The target is a DUF2203 domain-containing protein from Archaea.

Target sequence: MPTYFTIQEANAALPAVIHKYKELQKQKAEVQKLEAQLNSQMGISSSLGDYATIKKQLNSGVTKFYGLIEDLENTGVVLKSLEEGLLDFPSKRFDEDVWLCWKEGETEIKFWHEKDVGFMGRKPLSVSDESLV

Starting antibody Fv, with heavy and light chains each numbered sequentially: VH: EVQLVESGGGLVQPGGSLRLSCAASGFSTRLYSIHWVRQAPGKGLEWVASIRPSAGVTYYADSVKGRFTISADTSKNTAYLQMNSLRAEDTAVYYCARAPEGLPFLRLFDYWGQGTLVTVSS VL: DIQMTQSPSSLSASVGDRVTITCRASQSIDKYLAWYQQKPGKAPKLLIYSASILQSGVPSRFSGSRSGTDFTLTISSLQPEDFATYYCQQGNSHRYTFGEGTKVEIK

Structure prediction before any mutation:
Amino acid sequence: MPTYFTIQEANAALPAVIHKYKELQKQKAEVQKLEAQLNSQMGISSSLGDYATIKKQLNSGVTKFYGLIEDLENTGVVLKSLEEGLLDFPSKRFDEDVWLCWKEGETEIKFWHEKDVGFMGRKPLSVSDESLV
Amino acid sequence: EVQLVESGGGLVQPGGSLRLSCAASGFSTRLYSIHWVRQAPGKGLEWVASIRPSAGVTYYADSVKGRFTISADTSKNTAYLQMNSLRAEDTAVYYCARAPEGLPFLRLFDYWGQGTLVTVSS
Amino acid sequence: DIQMTQSPSSLSASVGDRVTITCRASQSIDKYLAWYQQKPGKAPKLLIYSASILQSGVPSRFSGSRSGTDFTLTISSLQPEDFATYYCQQGNSHRYTFGEGTKVEIK
């Protein structure tokens, strides 16, 4: 349960983090499908029993979705944006808190940014001369 | 049981400052955003600001941007609204509310506090 | 910001009446609209989310519908406990806006 990642620790954790992130996205899609079924006037069935069944599945799916977010963040990462596919790994640079930044599609940690800067201000690690903890 | 308890309301002069607190219990603020929603006497609901404590991400209504600051202390499960440069039109009951994160159809307020009154008057 | 235009601002009705309240978004919010009921001195209570899905514990006389950016809350047979103010709400782009409210009063 480390509070901070070195670059090496973040890259070592990344395959498991990406797997959890993908499972989260799959569950999000499943929950949205169930929500759409409840909203549809042209659904497969309009009986009260079918509505109640799908409503229970939606509630269960939402519970699972938040469980998957918890599982992801229990690795120590912070989900900055599910919509934009952004995760941050807490790190330190010369005793200051910084973020090691990951965007969906990246297979390694290549960027960082200051705590008050966010994704658009991220900087390449290869350009930086600091050692991140 | 989920609870949100606001405090810190009171009477303040125009141009003054006040800090509101929202103590959350019965849930982890990590999976939710915490919001301030206000209601002027006899008027409708107006969203003011939000924070997602785990990410530190904040958003503000245009009417308060630059004057109000929302923050959180996750160790205390508490959110704060620092209100500066108060104006008469800021007079309202201020509600603390929570919203689930991550699903667009749940961008809503499922639990609310009791509200705290802020009166900005000479 | 997305403007939510709610109408009417108030209405008078009798127990048993069918009541309809409308809300129009200034741009697309998909179906992601919530409806709230608020009684005097109380915080709002969630009734409907995603335009048409009832929150648990909400009576079936409440229903919601959507046509494009127009949203409707219907109370099929008004009960004494339904006299309250109703609000619509959207939360797109992390910025939340409410309709101006509709006060439902006893005739």
């Amino acid at each position: 349960m480390p509070t901070y990642f070195t670059i090496q620790e973040a890259n070592a954790a990344l395959p498991a983090v990406i797997h959890k992130y993908k499972e989260l996205q799959k569950q999000k899609a499943e929950v949205q499908k169930l929500e759409a079924q409840l909203n549809s006037q042209m659904g497969i069935s309009s009986s009260l029993g079918d509505y109640a069944t799908i409503k229970k599945q939606l509630n269960s799916g939402v519970t699972k979705f938040y469980g998957l977010i918890e599982d992801l963040e229990n690795t120590g990462v912070v989900l900055k944006s599910l919509e934009e596919g952004l995760l941050d790994f807490p790190s330190k640079r010369f005793d200051e808190d910084v973020w090691l930044c990951w965007k969906e599609g990246e297979t390694e940690i290549k960027f960082w940014h200051e705590k008050d800067v966010g994704f658009m201000g991220r900087k390449p690690l290869s350009v930086s001369d600091e050692s991140l903890v | 049981e989920v609870q949100l308890v606001e405090s810190g309301g009171g009477l303040v002069q125009p141009g003054g400052s006040l800090r509101l607190s929202c103590a959350a219990s019965g849930f982890s603020t990590r999976l939710y955003s915490i919001h301030w929603v206000r209601q002027a006497p006899g008027k409708g609901l107006e969203w003011v600001a939000s924070i997602r404590p785990s990410a530190g991400v904040t958003y503000y209504a245009d009417s308060v941007k630059g004057r109000f600051t929302i923050s959180a202390d996750t160790s205390k499960n508490t959110a704060y609204l620092q209100m500066n440069s108060l104006r008469a039109e800021d007079t309202a009951v201020y509600y603390c509310a929570r919203a689930p994160e991550g699903l667009p159809f749940l961008r809503l307020f499922d639990y609310w506090g009791q509200g705290t009154l802020v009166t900005v008057s000479s | 910001d997305i403007q939510m235009t709610q109408s009417p601002s108030s209405l008078s009705a009798s127990v048993g009446d069918r009541v309809t309240i409308t809300c129009r978004a200034s741009q697309s919010i998909d179906k992601y609209l919530a409806w709230y009921q608020q009684k005097p001195g109380k915080a709002p209570k969630l009734l409907i989310y995603s335009a048409s899905i009832l929150q648990s514990g909400v009576p079936s006389r409440f229903s919601g519908s959507r046509s494009g950016t127009d949203f409707t809350l219907t109370i099929s047979s008004l009960q004494p406990e339904d006299f309250a103010t109703y609000y619509c709400q959207q939360g797109n782009s992390h910025r939340y806006t409410f309709g101006e409210g509709t006060k439902v009063e006893i005739k």

Every structure and binding effect described here comes from computational prediction, and none has been measured.

## Step 1: light N92

What does light N92->Y, which puts an aromatic ring in CDR-L3, do for the starting design?

Result: The ranking hardly moves, and the starting design remains the incumbent. Neither asparagine nor tyrosine keeps a contact with the target here. Elsewhere, heavy L103 loses its packing against target V62, and heavy F105 against target L58, at no evident cost.

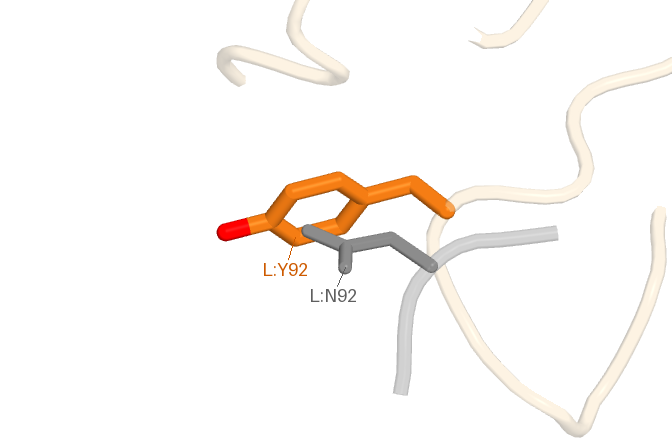
Light N92->Y, with the old side chain gray and the new one orange; target residues, blue in other close-ups, are too distant to appear. Only one of the repeated predictions is pictured each time, with dashes for its possible hydrogen bonds; some don't hold up in repeat predictions, and the text doesn't count them.

## Step 2: light S50

How does the design fare when light S50->G removes a hydroxyl from CDR-L2?

Result: It scores about level with the incumbent, so serine stays. Serine hydrogen-bonds to target E35 and N39, whereas glycine only grazes them. Those bonds may be worth little, since water can satisfy the same groups, or new packing of heavy L31 against target Y66 may offset their loss.

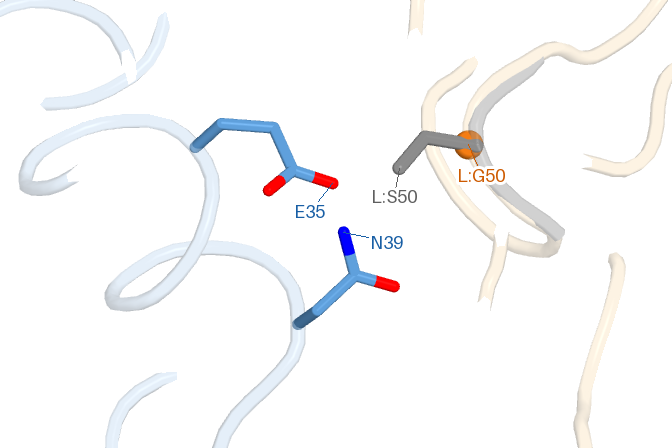
Light S50->G beside target E35 and N39.

## Step 3: heavy G102

What happens when heavy G102->F adds a large nonpolar ring to CDR-H3?

Result: The variant ranks better and becomes the incumbent. Glycine only brushes target K28, F65 and L82, while phenylalanine nestles against target F65, Y66, I69 and L79. The likely benefit is burial of a hydrophobic patch that glycine, lacking a side chain, cannot cover.

The neighbors adjust too. Target Y66 trades its contact with heavy L103 for packing with heavy Y32 and a hydrogen bond to the heavy P100 backbone, and heavy A55 loses its backbone bond to target K80.

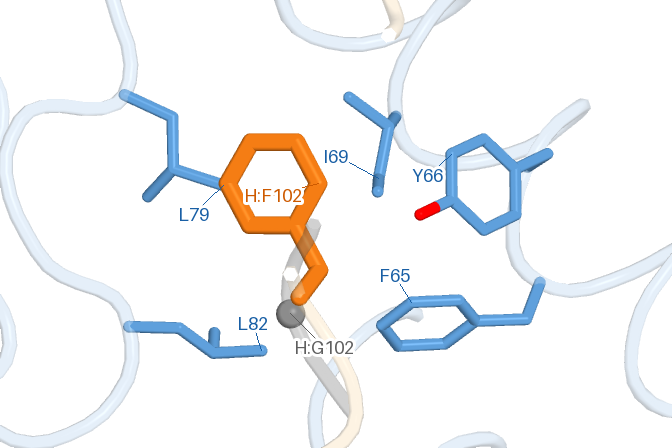
Heavy G102->F among target F65, Y66, I69, L79 and L82.

## Step 4: heavy L103

Next door in CDR-H3, what comes of heavy L103->Q, a polar replacement of similar size?

Result: It scores far below the incumbent and is dropped. Leucine rests against target V31, V62 and F65, but glutamine keeps only a faint contact with F65. Heavy F102 and F105 also lose packing with target Y66 and L58, respectively, despite some gains elsewhere. An amide probably suits this nonpolar surface poorly, because it must shed water without finding new hydrogen-bond partners.

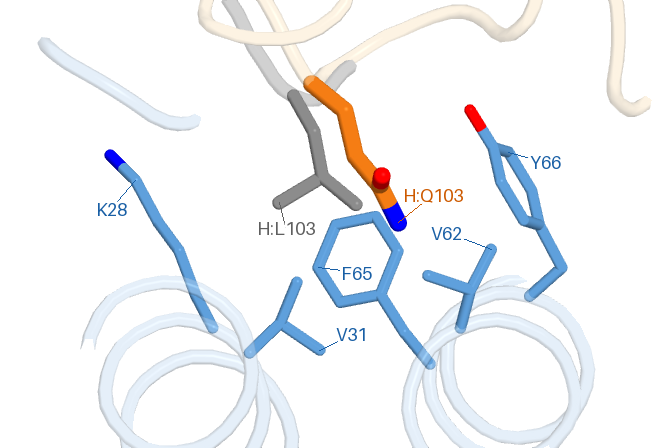
Heavy L103->Q with target K28, V31, V62, F65 and Y66.

## Step 5: heavy R52

Where does heavy R52->G, which strips a long, positive side chain from CDR-H2, leave the design?

Result: It ranks about the same, and the incumbent keeps arginine. Glycine gives up arginine's hydrogen bonds to the backbone of target L79 and K80, and light S50 loses its bond to target N39. Meanwhile heavy L31 gains packing against target Y66 and I69, which may compensate.

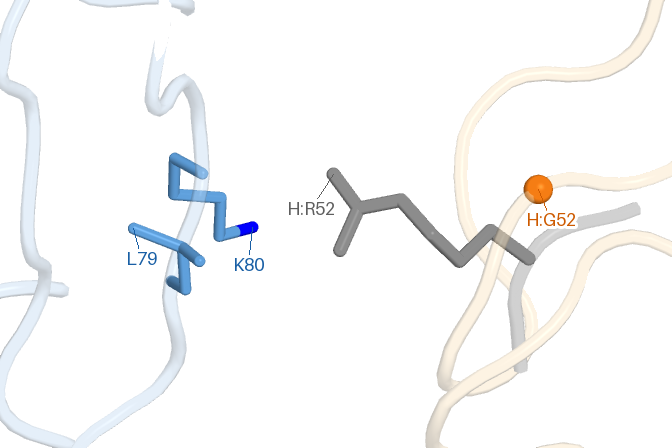
Heavy R52->G near target L79 and K80.

## Step 6: light S50

What is the effect of stiffening CDR-L2 with light S50->P?

Result: This replacement ranks worse and is not kept. Serine's hydrogen bonds to target E35 and N39 give way to glancing contacts, and light S52 also loses its bond to target N39. Glycine gave up the same S50 bonds without penalty, so the cost more plausibly comes from proline's ring constraining the loop and disturbing its neighbor.

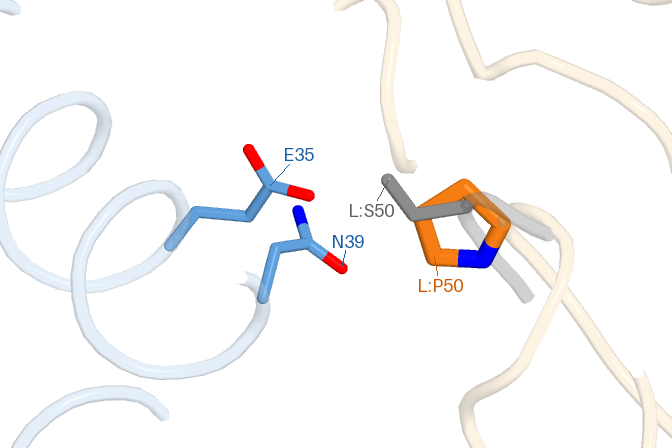
Light S50->P with target E35 and N39.

## Step 7: light S52

Further along CDR-L2, does light S52->G move the ranking?

Result: Not appreciably, so the incumbent stands. Serine hydrogen-bonds to target N39 and lies against target M42, while glycine merely skims target M42 and Y51. The bond from light S50 to target N39 disappears as well, again suggesting that these polar contacts contribute little.

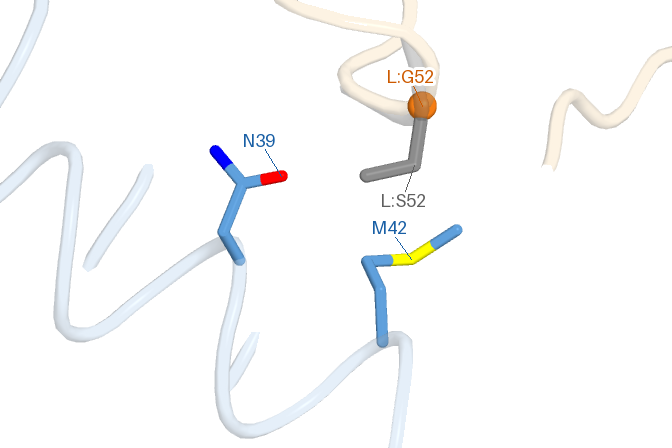
Light S52->G next to target N39 and M42.

## Step 8: heavy Y32

What follows when heavy Y32->G takes an aromatic ring out of CDR-H1?

Result: The two designs score roughly alike, and tyrosine is retained. Its packing against target Y66 vanishes, with no lasting contact from glycine. Heavy R30 also loses a salt bridge to target E73, and heavy L103 its packing with target V31 and V62. The contacts do not explain why these losses are tolerated.

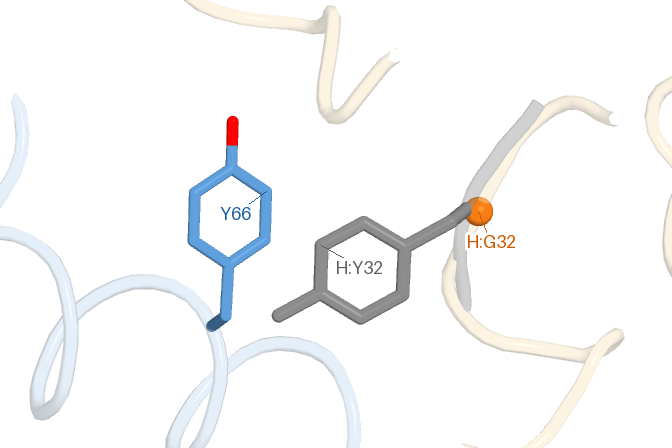
Heavy Y32->G beside target Y66.

## Step 9: heavy P100

How does heavy P100->W, bringing the largest side chain into CDR-H3, compare with the incumbent?

Result: It is a near tie, and proline stays. Proline lies against target Y66 and hydrogen-bonds to it through its backbone. Tryptophan lacks that bond but spreads over target F65, Y66 and I69, while heavy F102 exchanges target Y66 for L82. Since heavy F102 already covers this patch, the extra ring may only redistribute the packing.

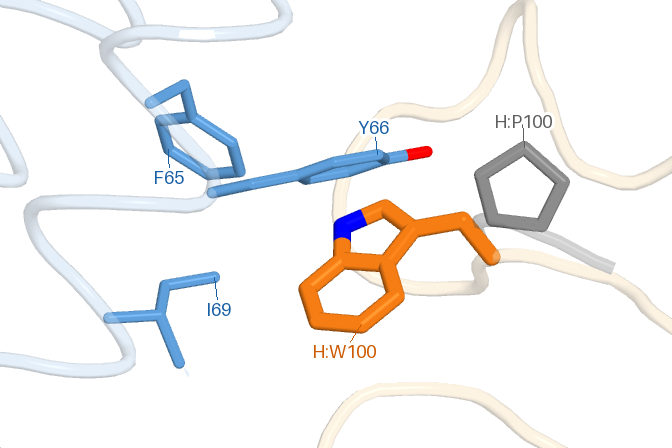
Heavy P100->W with target F65, Y66 and I69.

## Step 10: heavy E101

What does heavy E101->L do by exchanging a negative charge in CDR-H3 for a nonpolar group?

Result: The variant scores above the incumbent and takes its place. Glutamate has only a marginal contact with target Y66, whereas the leucine backbone hydrogen-bonds to it. Heavy L31 gains packing with target Y66 and I69, and heavy F102 with target L82. In exchange, target Y66 loses its packing with heavy Y32 and its bond to heavy P100, and heavy R30 loses its salt bridge to target E73.

The leucine side chain shows no packing of its own, so the benefit may be indirect. Removing a charge could help the loop settle beside the hydrophobic patch.

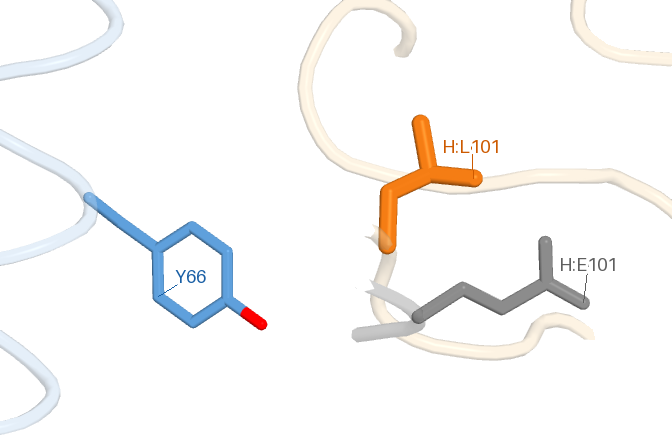
Heavy E101->L near target Y66.

## Step 11: heavy P100

With leucine now beside it in CDR-H3, how does the flexible replacement heavy P100->M fare?

Result: It ranks worse, leaving the incumbent in place. Methionine presses against target Y66, which proline now scarcely reaches. However, heavy L31 loses its packing with that tyrosine, and heavy R52 its bond to the target K80 backbone. Methionine may be displacing a neighbor from surface that is already well covered.

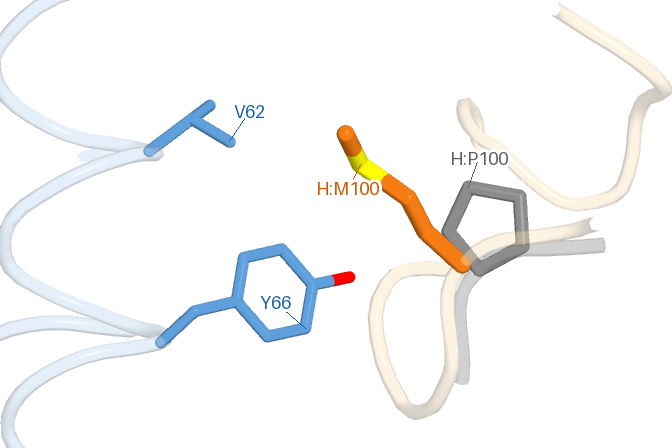
Heavy P100->M with target V62 and Y66.

## Step 12: heavy L103

What if heavy L103->E introduces a carboxylate further along CDR-H3?

Result: The design falls far below the incumbent, and leucine is kept. Leucine packs against target V31, F65 and Y66, but the glutamate variant cannot be placed reliably on the target, so its contacts are unknown. Taken with the glutamine outcome, this suggests that the site needs a nonpolar side chain.

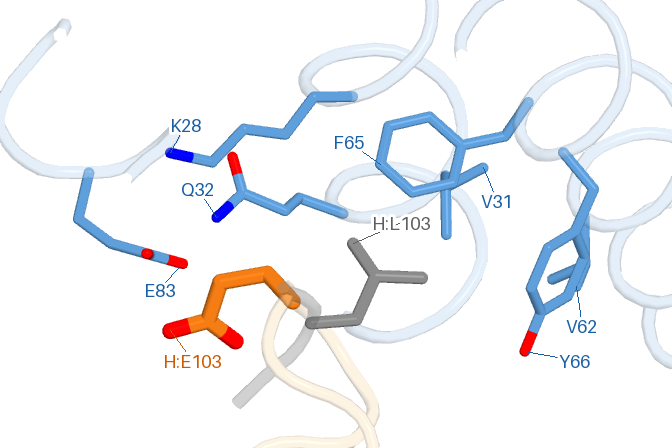
Heavy L103->E with target residues including V31, V62, F65 and Y66.

## Step 13: heavy R52

How does heavy R52->M rank, with a side chain in CDR-H2 that is still long but uncharged?

Result: Far worse than the incumbent, so it is discarded. Arginine now forms a salt bridge with target E73 as well as bonding to the backbone of target L79 and K80. Methionine can supply neither interaction, and no dependable bound arrangement emerges for it.

Yet glycine was tolerated before heavy E101->L. Arginine may matter more in the present design, or methionine's nonpolar bulk may be worse here than an empty space. The contacts cannot settle which.

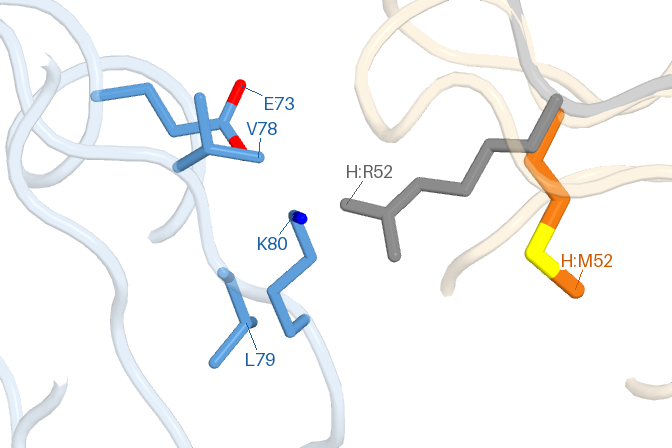
Heavy R52->M, laid onto the earlier design's pose, with target E73, V78, L79 and K80.

## Step 14: heavy S28

Does heavy S28->T, which adds a methyl group in CDR-H1, change the standing?

Result: The ranking is essentially unchanged, and serine remains. Both residues make only slight contact with target E70, and nothing shifts elsewhere. The methyl group apparently finds no useful surface to cover.

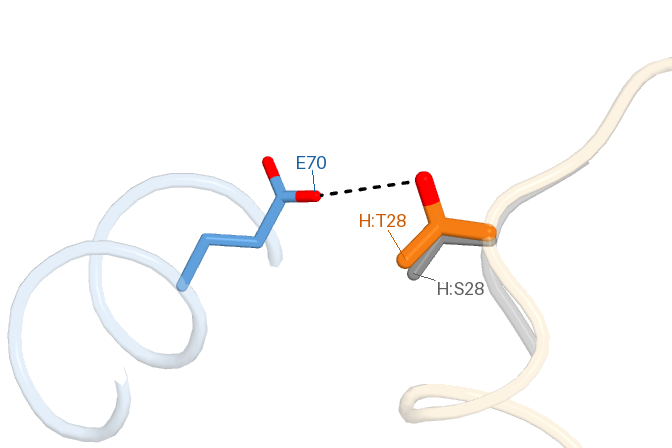
Heavy S28->T beside target E70.

## Step 15: heavy L106

What comes of heavy L106->I, which moves a side-chain branch closer to the CDR-H3 backbone?

Result: Isoleucine scores below the incumbent and is not adopted. Leucine lightly touches target V62 and Y66. Isoleucine sits more firmly against target Y66, but heavy R52 loses its bond to the target K80 backbone. The altered branching may shift the loop unfavorably, though the contacts give no clear cause.

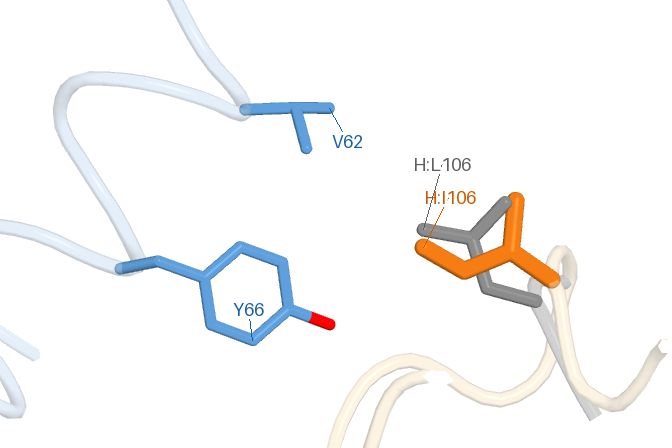
Heavy L106->I with target V62 and Y66.

## What the target wants

The best design carries heavy G102->F and heavy E101->L. It ranks far better than the start, and its interface is predicted with confidence.

Final sequence: VH: EVQLVESGGGLVQPGGSLRLSCAASGFSTRLYSIHWVRQAPGKGLEWVASIRPSAGVTYYADSVKGRFTISADTSKNTAYLQMNSLRAEDTAVYYCARAPLFLPFLRLFDYWGQGTLVTVSS VL: DIQMTQSPSSLSASVGDRVTITCRASQSIDKYLAWYQQKPGKAPKLLIYSASILQSGVPSRFSGSRSGTDFTLTISSLQPEDFATYYCQQGNSHRYTFGEGTKVEIK

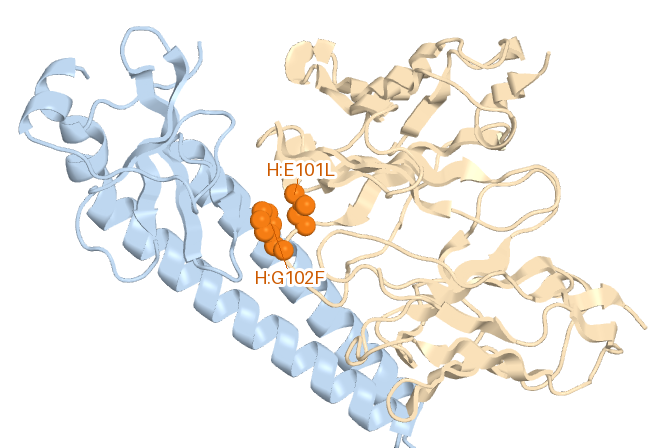
The final complex, with the target pale blue, the binder pale orange and the side chains changed by heavy G102->F and E101->L as orange spheres.

The predictions favor a hydrophobic CDR-H3 against the target's nonpolar, largely helical surface. An aromatic ring at heavy 102 covers target F65, I69, L79 and L82, while leucine at heavy 103 meets target V31, F65 and Y66. At heavy 101, leucine is preferred to glutamate. Heavy L31, heavy F105 and light I53 extend the packing, and heavy R30 and light K31 form salt bridges with target E70 and E35, respectively, though none of these positions is varied.

Around that core, the predictions favor keeping arginine at heavy 52, facing target E73 and the backbone of target L79 and K80. Light S50, light S52 and heavy Y32 each tolerate glycine in the designs tried. The predictions disfavor polar or charged replacements at heavy 103, methionine at heavy 52 or 100, proline at light 50 and isoleucine at heavy 106. Added bulk is expected to help binding where it reaches bare hydrophobic surface, and to offer little where a neighbor already covers it.